# Side-chain replacements in a nanobody designed against an IrrE-like protein

The starting design is a 120-residue nanobody modeled against an IrrE N-terminal-like domain-containing protein from Bacillaceae.

Target sequence: MIPDTVNVGGIDYKTQKVKDLMSDMDLYGQVTYHNNKIVIDDSMDEQRKEVVFVHELFHAILFEAGYDEHDEEMVRRVSNVLYQVLKDNEFNFNGEG

Starting nanobody: QVQLQESGGGLVQPGGSLRLSCAASGLTHDHYVMSWYRQAPGKERELVATTVSRTGSTQYADSVKGRFTISRDNAKNTVSLQMNSLKPEDTAVYYCNLIVFLETHGEEYWGQGTQVTVSS

The two are predicted to dock like this:
């Protein structure tokens, strides 16, 4: 399940789920940098929404790290692997003592 | 440069109706999402209704389903919110929001807001 808010480099990004966003199969999600919003097509199944969310999250990470241009093929390839890493592993960086 | 202008706010008694309008000037792109948000005093801005330009899809917050209807006039780049069966809880500043989808990212625009007051 994708989150409603994710903090990226100290900046809160809000997720807006929009039913039937895509009419011709070219746009499943998008990020806005000025208002820190991730828009996701809510008509996809849950795993597909998660994949698209990680793709847009990676764009947000790159932007907040200071990269103004993002190679879309690189983002697609890296974010697909990142999704599998997140899906296949459990991380806990909370420092529970 | 895209600009949004809301109109149609005002004072109305409980059970009444209002129709808000949002006119988008300078909008040349045909794939976008228009939304109405509202913000009551002391509260966070909340999404009320959304429509998608290419698909015509609509979505509503649970608190307004069955009472509010969002519609779009393709010829005028205008989105309206018909608000029926108004309650004091609907009192807020209502904002028009537009997200335009460009090749590499989205751009978001806000109107200045229009006051809706529901009071007996």
């Amino acid at each position: 399940m994708i989150p409603d808010t994710v903090n990226v480099g100290g900046i809160d990004y809000k997720t807006q789920k929009v039913k039937d966003l895509m009419s011709d199969m070219d746009l499943y999600g998008q990020v806005t940098y000025h208002n820190n919003k991730i828009v996701i097509d809510d008509s996809m199944d849950e795993q597909r929404k998660e994949v698209v969310f990680v793709h847009e999250l990676f764009h947000a990470i790159l932007f907040e790290a200071g990269y103004d241009e993002h190679d879309e093929e690189m983002v697609r390839r890296v974010s697909n692997v990142l999704y599998q890493v997140l899906k296949d592993n459990e991380f806990n960086f909370n420092g529970e003592g | 440069q895209v600009q949004l202008q809301e109109s149609g706010g005002g004072l109305v008694q409980p059970g009444g109706s209002l129709r808000l309008s949002c006119a988008a000037s300078g909008l040349t792109h045909d794939h976008y999402v228009m939304s109405w948000y509202r913000q009551a005093p002391g509260k966070e801005r909340e999404l009320v209704a959304t429509t998608v330009s290419r698909t015509g899809s609509t979505q509503y917050a649970d608190s307004v389903k069955g009472r509010f209807t969002i519609s779009r006039d393709n010829a005028k780049n205008t989105v309206s919110l018909q608000m029926n069966s108004l309650k004091p809880e609907d009192t807020a500043v209502y904002y028009c929001n537009l997200i335009v989808f460009l090749e590499t990212h989205g751009e978001e625009y806000w109107g200045q807001g229009t006051q809706v007051t529901v009071s007996s």

The nanobody lies across the target's strands and adjoining loops. Its CDR3 pairs Gly106 with target Val31 through the backbone and rests Phe101 on target Leu21, Leu27, Gln30 and Val39. CDR2 follows the target from Lys17 to Asp24, CDR1 reaches target Leu21 and Leu27 through His31, and framework Tyr37 hydrogen-bonds to target Gln16 and Lys37.

All structures and effects on binding are computed estimates, untested by experiment. Each trial modifies the baseline, the best design so far. Replacements are always in the nanobody, and numbering is sequential along each chain rather than by an antibody convention.

## Glu103Pro

With Glu103Pro, the nanobody is predicted to perform like the baseline, which is retained. Both residues merely graze target Gln30, suggesting that this CDR3 position depends little on its charge.

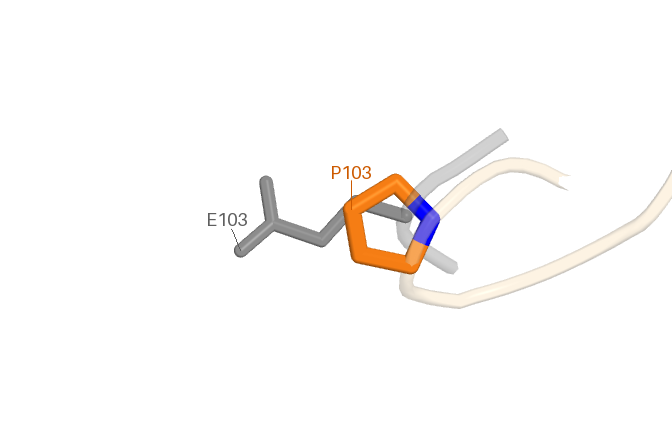
Glu103Pro, with no target residue near enough to draw; close-ups show the old side chain in gray, the new in orange and target residues in blue. The close-ups each come from a single predicted structure, whose polar contacts are dashed; the text counts only contacts that most of the models share.

## Glu107Asp

With Glu107Asp, binding is expected to be about as tight, and the baseline stands. The shorter acid brushes target Thr32 as glutamate does. Nanobody Phe101 loses its packing on target Val39, at no evident cost.

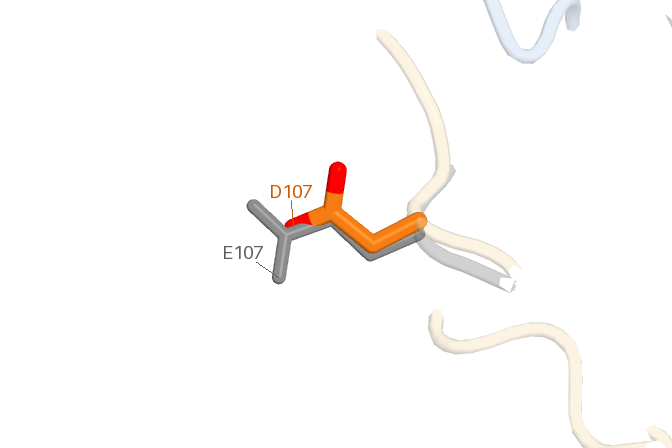
Glu107Asp, with no target residue within drawing range.

## Thr50Lys

Thr50Lys is thought to leave the nanobody less able to bind and is discarded. This CDR2 threonine lightly touches target Gln16 and Val18, whereas the variant has no reliably modeled position on the target. A long, charged side chain may fit poorly against this strand.

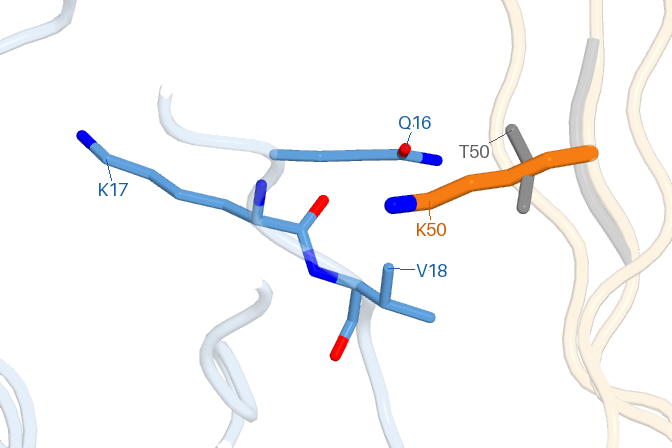
Thr50Lys overlaid on the earlier design's pose, with target Gln16, Lys17 and Val18.

## Arg54Lys

The computed affinity of Arg54Lys is about the same, so the baseline is unchanged. In CDR2, arginine lies against target Ser23 and forms a salt bridge with target Asp24, while lysine makes no lasting contact. The bridge may be worth little, or a new hydrogen bond from the nanobody's Gly106 backbone to target Gln30 may compensate.

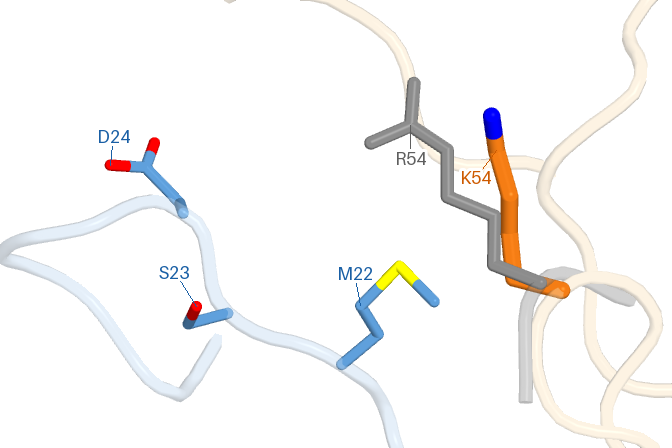
Arg54Lys beside target Met22, Ser23 and Asp24.

## Phe101Tyr

Predicted binding by Phe101Tyr trails the baseline, and phenylalanine stays. Its ring occupies the largely nonpolar patch of target Leu21, Leu27, Gln30 and Val39, and the variant cannot be placed with confidence. Burying a hydroxyl without a hydrogen-bonding partner is a plausible penalty.

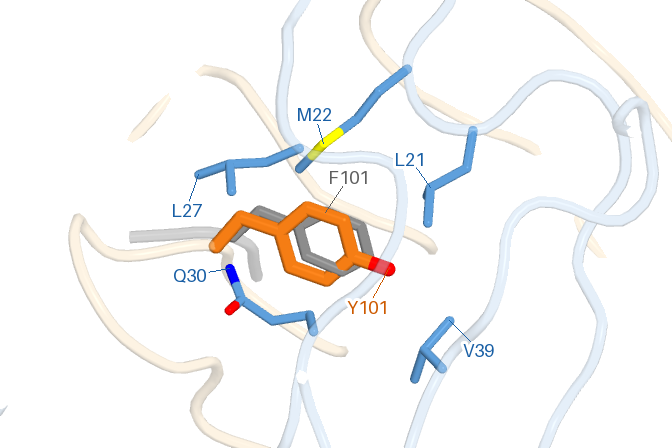
Phe101Tyr among target Leu21, Met22, Leu27, Gln30 and Val39.

## Leu102Tyr

Leu102Tyr performs like the baseline in the predictions and is not adopted. The CDR3 leucine hydrogen-bonds to target Gln30 through its backbone, whereas tyrosine only skims that residue. Nanobody Glu107 gains a hydrogen bond to target His34 as several CDR1 and CDR2 contacts lapse. Neither side chain appears to offer useful packing.

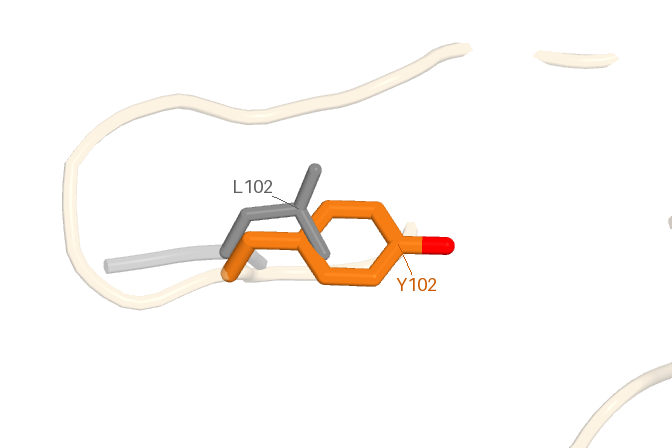
Leu102Tyr, with no target residue close enough to show.

## Thr104Gln

With Thr104Gln, the nanobody is expected to bind about as tightly, leaving the baseline in place. Threonine in CDR3 scarcely meets target Gln30, while the longer glutamine hydrogen-bonds to the backbone of target His70. Such a bond may gain little over the one it replaces with water.

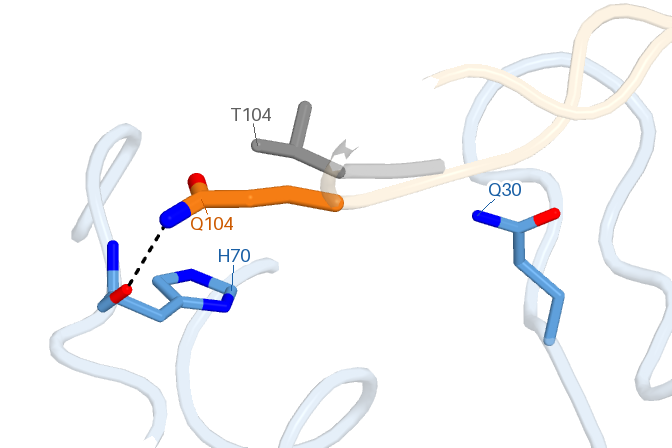
Thr104Gln with target Gln30 and His70.

## Ile99Glu

Ile99Glu is predicted to leave the nanobody far less able to bind and is rejected. The CDR3 isoleucine makes only light contact with target Gln16, Thr32, Lys37 and Val39, yet the variant has no dependable binding pose. Shielding a carboxylate from water here probably costs more than the nearby lysine can repay.

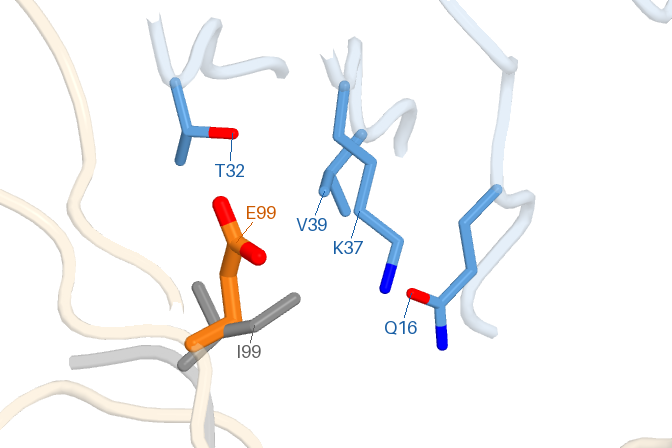
Ile99Glu among target Gln16, Thr32, Lys37 and Val39.

## Val52Tyr

The computed affinity of Val52Tyr is lower, so valine remains. It packs from CDR2 against target Leu21, while the variant's placement is uncertain. The much larger ring may crowd this part of the target.

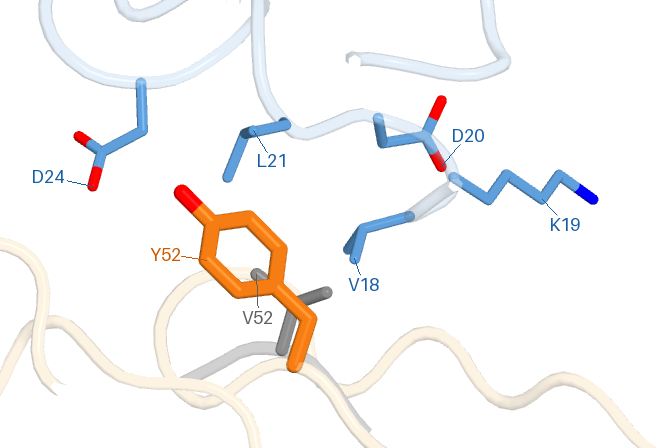
Val52Tyr near target Val18, Lys19, Asp20, Leu21 and Asp24.

## Glu108Asn

Predicted binding by Glu108Asn surpasses the baseline, and the replacement is carried forward. The CDR3 glutamate lies on target Asn35 and Lys37, forming a salt bridge with the latter. Asparagine instead packs on target Thr32 and Asn35, bonding to the Asn35 backbone and to that residue through its own backbone. Target Lys37 finds a new partner in nanobody Asn97. These close-range hydrogen bonds seem to outweigh the charge pair.

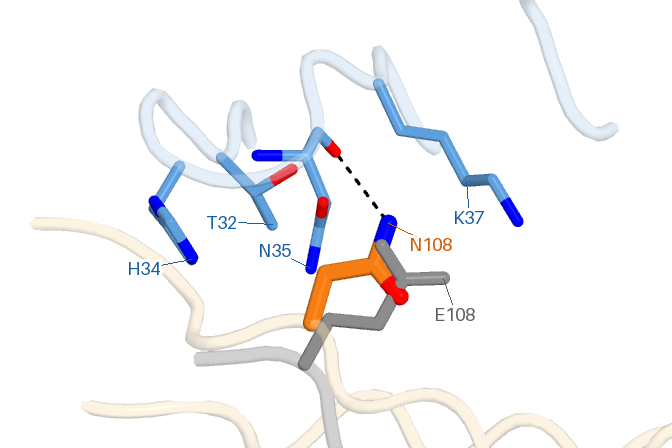
Glu108Asn with target Thr32, His34, Asn35 and Lys37.

## Leu102Gly

Leu102Gly outperforms the baseline in the predictions and is also kept. Glycine preserves the backbone hydrogen bond to target Gln30, while nanobody His105 trades its own bond to that residue for packing on target Val31. Since leucine and tyrosine behave alike here, the gain may reflect backbone conformations that glycine adopts more easily.

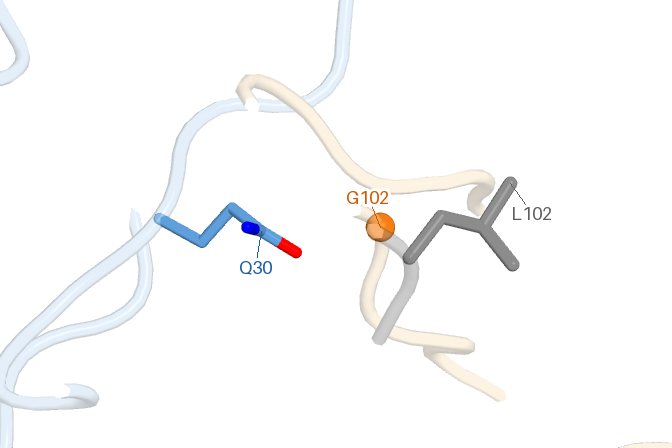
Leu102Gly beside target Gln30.

## Val33Ile

With Val33Ile, binding is expected to be about as tight, and valine is retained. Both side chains pack from CDR1 on target Val18, so the added carbon seems to be accommodated without benefit.

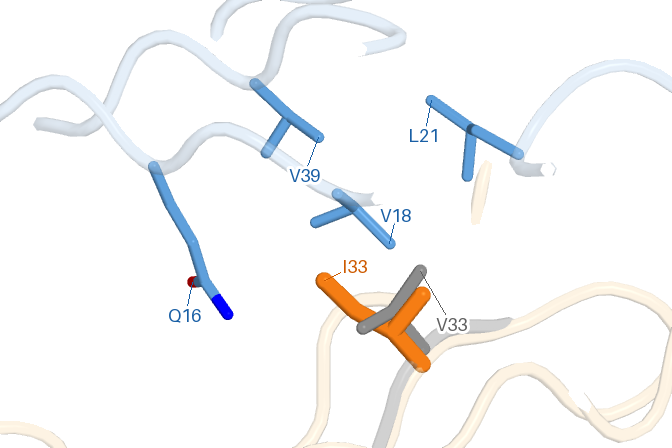
Val33Ile near target Gln16, Val18, Leu21 and Val39.

## Phe101Tyr with Gly102 and Asn108 present

On the updated baseline, Phe101Tyr is thought to leave the nanobody far less able to bind, and it is again dropped. Phenylalanine still covers target Leu21, Leu27, Gln30 and Val39, and tyrosine again yields no trustworthy pose. The repetition supports the inference that this patch disfavors a polar ring.

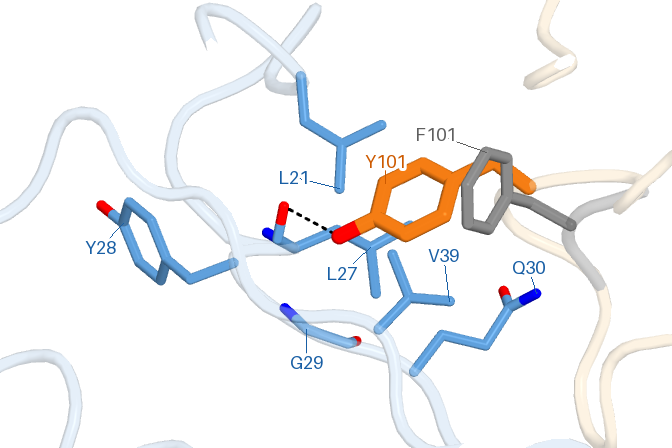
Phe101Tyr with target Leu21, Leu27, Tyr28, Gly29, Gln30 and Val39.

## His31Arg + Glu107Ile

The computed affinity of His31Arg + Glu107Ile is higher, making it the new baseline. Histidine packs on target Leu27, whereas arginine lies along target Met25 and hydrogen-bonds to its backbone. Isoleucine only grazes target Thr32, much as glutamate does. In CDR2, Val52 and Arg54 settle against target Asp24, Arg54 exchanges its salt bridge for a backbone hydrogen bond, and Thr55 leaves target Asp20. The new contacts center on CDR1 and CDR2, but neither replacement can be credited alone.

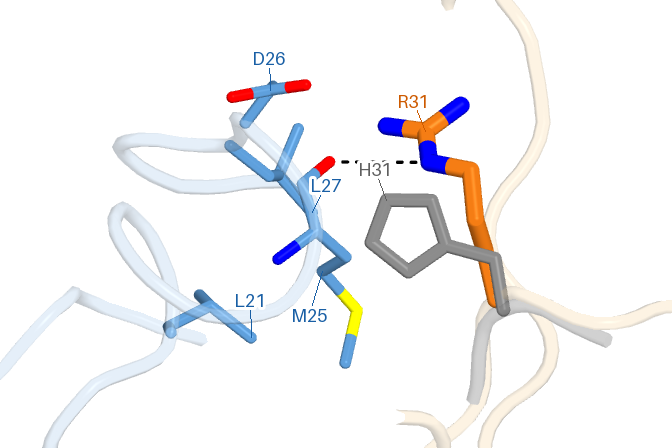
His31Arg with target Leu21, Met25, Asp26 and Leu27.

## Asn108Thr

Predicted binding by Asn108Thr falls far behind the baseline, so asparagine stays. Threonine hydrogen-bonds to target Thr32 and still contacts target Asn35, but loses the bond to the Asn35 backbone. Nanobody Thr50 also loses a hydrogen bond to target Gln16, and Arg54 reverts to its salt bridge. Asparagine's amide seems to have a reach and geometry that neither threonine nor glutamate supplies.

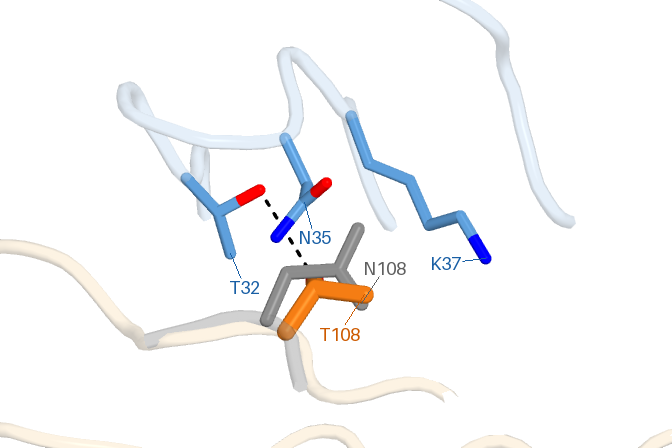
Asn108Thr with target Thr32, Asn35 and Lys37.

## Thr55Pro + Phe101His

Thr55Pro + Phe101His is predicted to underperform the baseline by a wide margin and is discarded. In the baseline, Thr55 hydrogen-bonds to target Asp24 through both side chain and backbone, and the patch under Phe101 now includes target Met25. The variant cannot be reliably positioned. Proline lacks threonine's hydrogen-bond donors and histidine makes the ring polar, so either or both could be responsible.

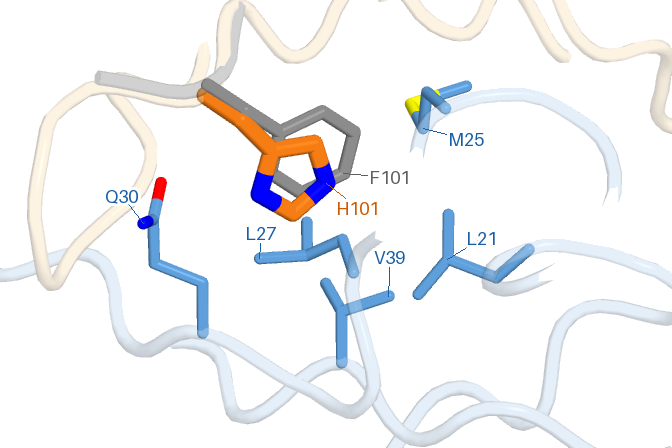
Phe101His overlaid on the earlier design's pose, with target Leu21, Met25, Leu27, Gln30 and Val39.

## Val33Leu

With Val33Leu, the nanobody is expected to bind less tightly, and the baseline holds. Leucine still packs on target Val18, but nanobody Gln59 loses its packing on target Val18 and Lys19, as does Ile99 on target Val39. Because isoleucine is tolerated, branching at the beta carbon probably matters more than volume.

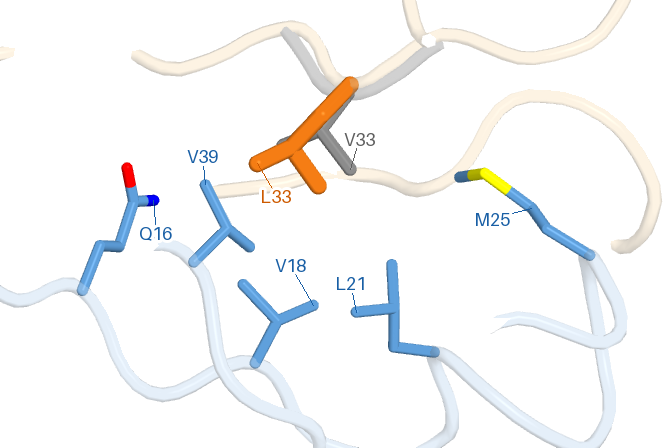
Val33Leu among target Gln16, Val18, Leu21, Met25 and Val39.

## Gly102Gln

Gly102Gln is thought to leave the nanobody far less able to bind and is not kept. Glycine's backbone bonds to target Gln30, while the variant has no well-defined pose. Losing glycine's conformational freedom may contribute, but the contacts do not explain so large a drop, given that earlier designs accommodate leucine and tyrosine.

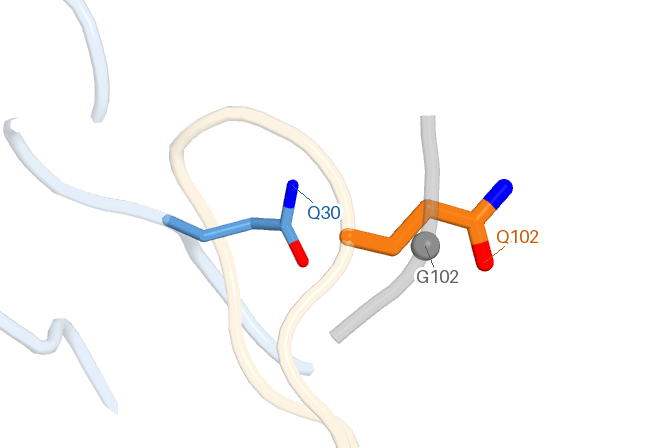
Gly102Gln overlaid on the earlier design's pose, beside target Gln30.

## Gln59Phe

The computed affinity of Gln59Phe is far lower, and glutamine remains. From CDR2 it hydrogen-bonds to the backbone of target Lys17 and Lys19 and packs on target Val18 and Lys19. The variant cannot be confidently placed, probably because a phenyl ring leaves those backbone groups unpaired.

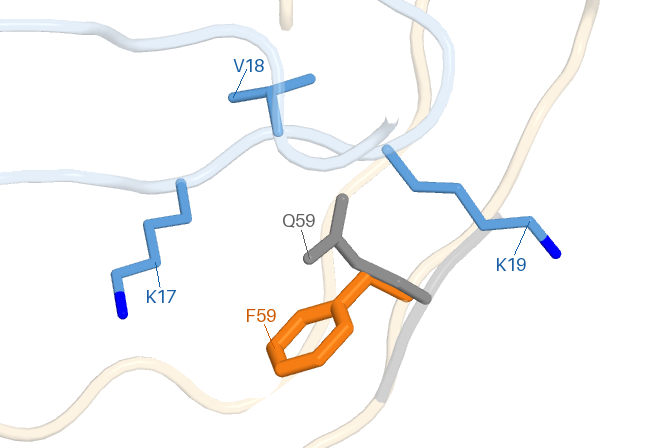
Gln59Phe overlaid on the earlier design's pose, with target Lys17, Val18 and Lys19.

## The resulting design

The best design carries His31Arg + Leu102Gly + Glu107Ile + Glu108Asn. It is predicted to bind far better than the starting nanobody, with a confidently modeled interface.

Final sequence: QVQLQESGGGLVQPGGSLRLSCAASGLTHDRYVMSWYRQAPGKERELVATTVSRTGSTQYADSVKGRFTISRDNAKNTVSLQMNSLKPEDTAVYYCNLIVFGETHGINYWGQGTQVTVSS

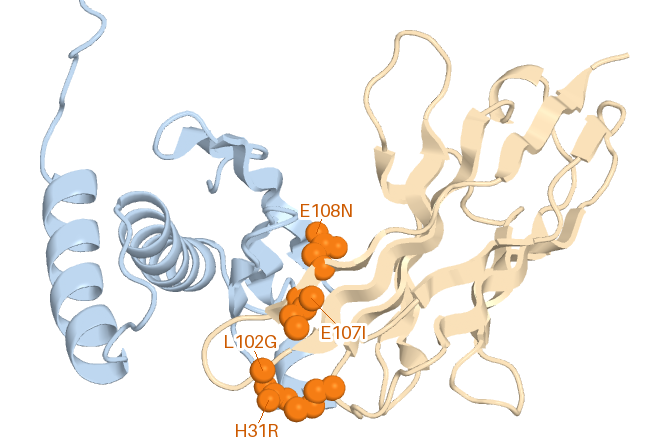
The final complex, with the target in pale blue, the nanobody in pale orange and side chains that differ from the start as orange spheres.

## What the predictions favor

The predictions favor a closely fitted nonpolar center: nanobody Phe101 on the patch around target Leu21, Met25, Leu27 and Val39, Ile99 by target Lys37 and Val39, and valine or isoleucine at nanobody position 33 on target Val18.

Around it, they favor hydrogen bonds involving backbone. In the nanobody, Gln59 reads target Lys17 and Lys19, Asn108 meets target Asn35, and Gly102 and Gly106 hold CDR3 along target Gln30 and Val31. Arg31 reaches target Met25, although its benefit is modeled only together with Ile107. The salt bridges from nanobody positions 54 and 108 appear dispensable, and positions 103, 104 and 107 seem permissive.

The nanobody changes to avoid are a polar ring at 101, an acid at 99, long or bulky residues at 50 and 52, leucine at 33, glutamine at 102, and loss of the side-chain amide at 59 or 108.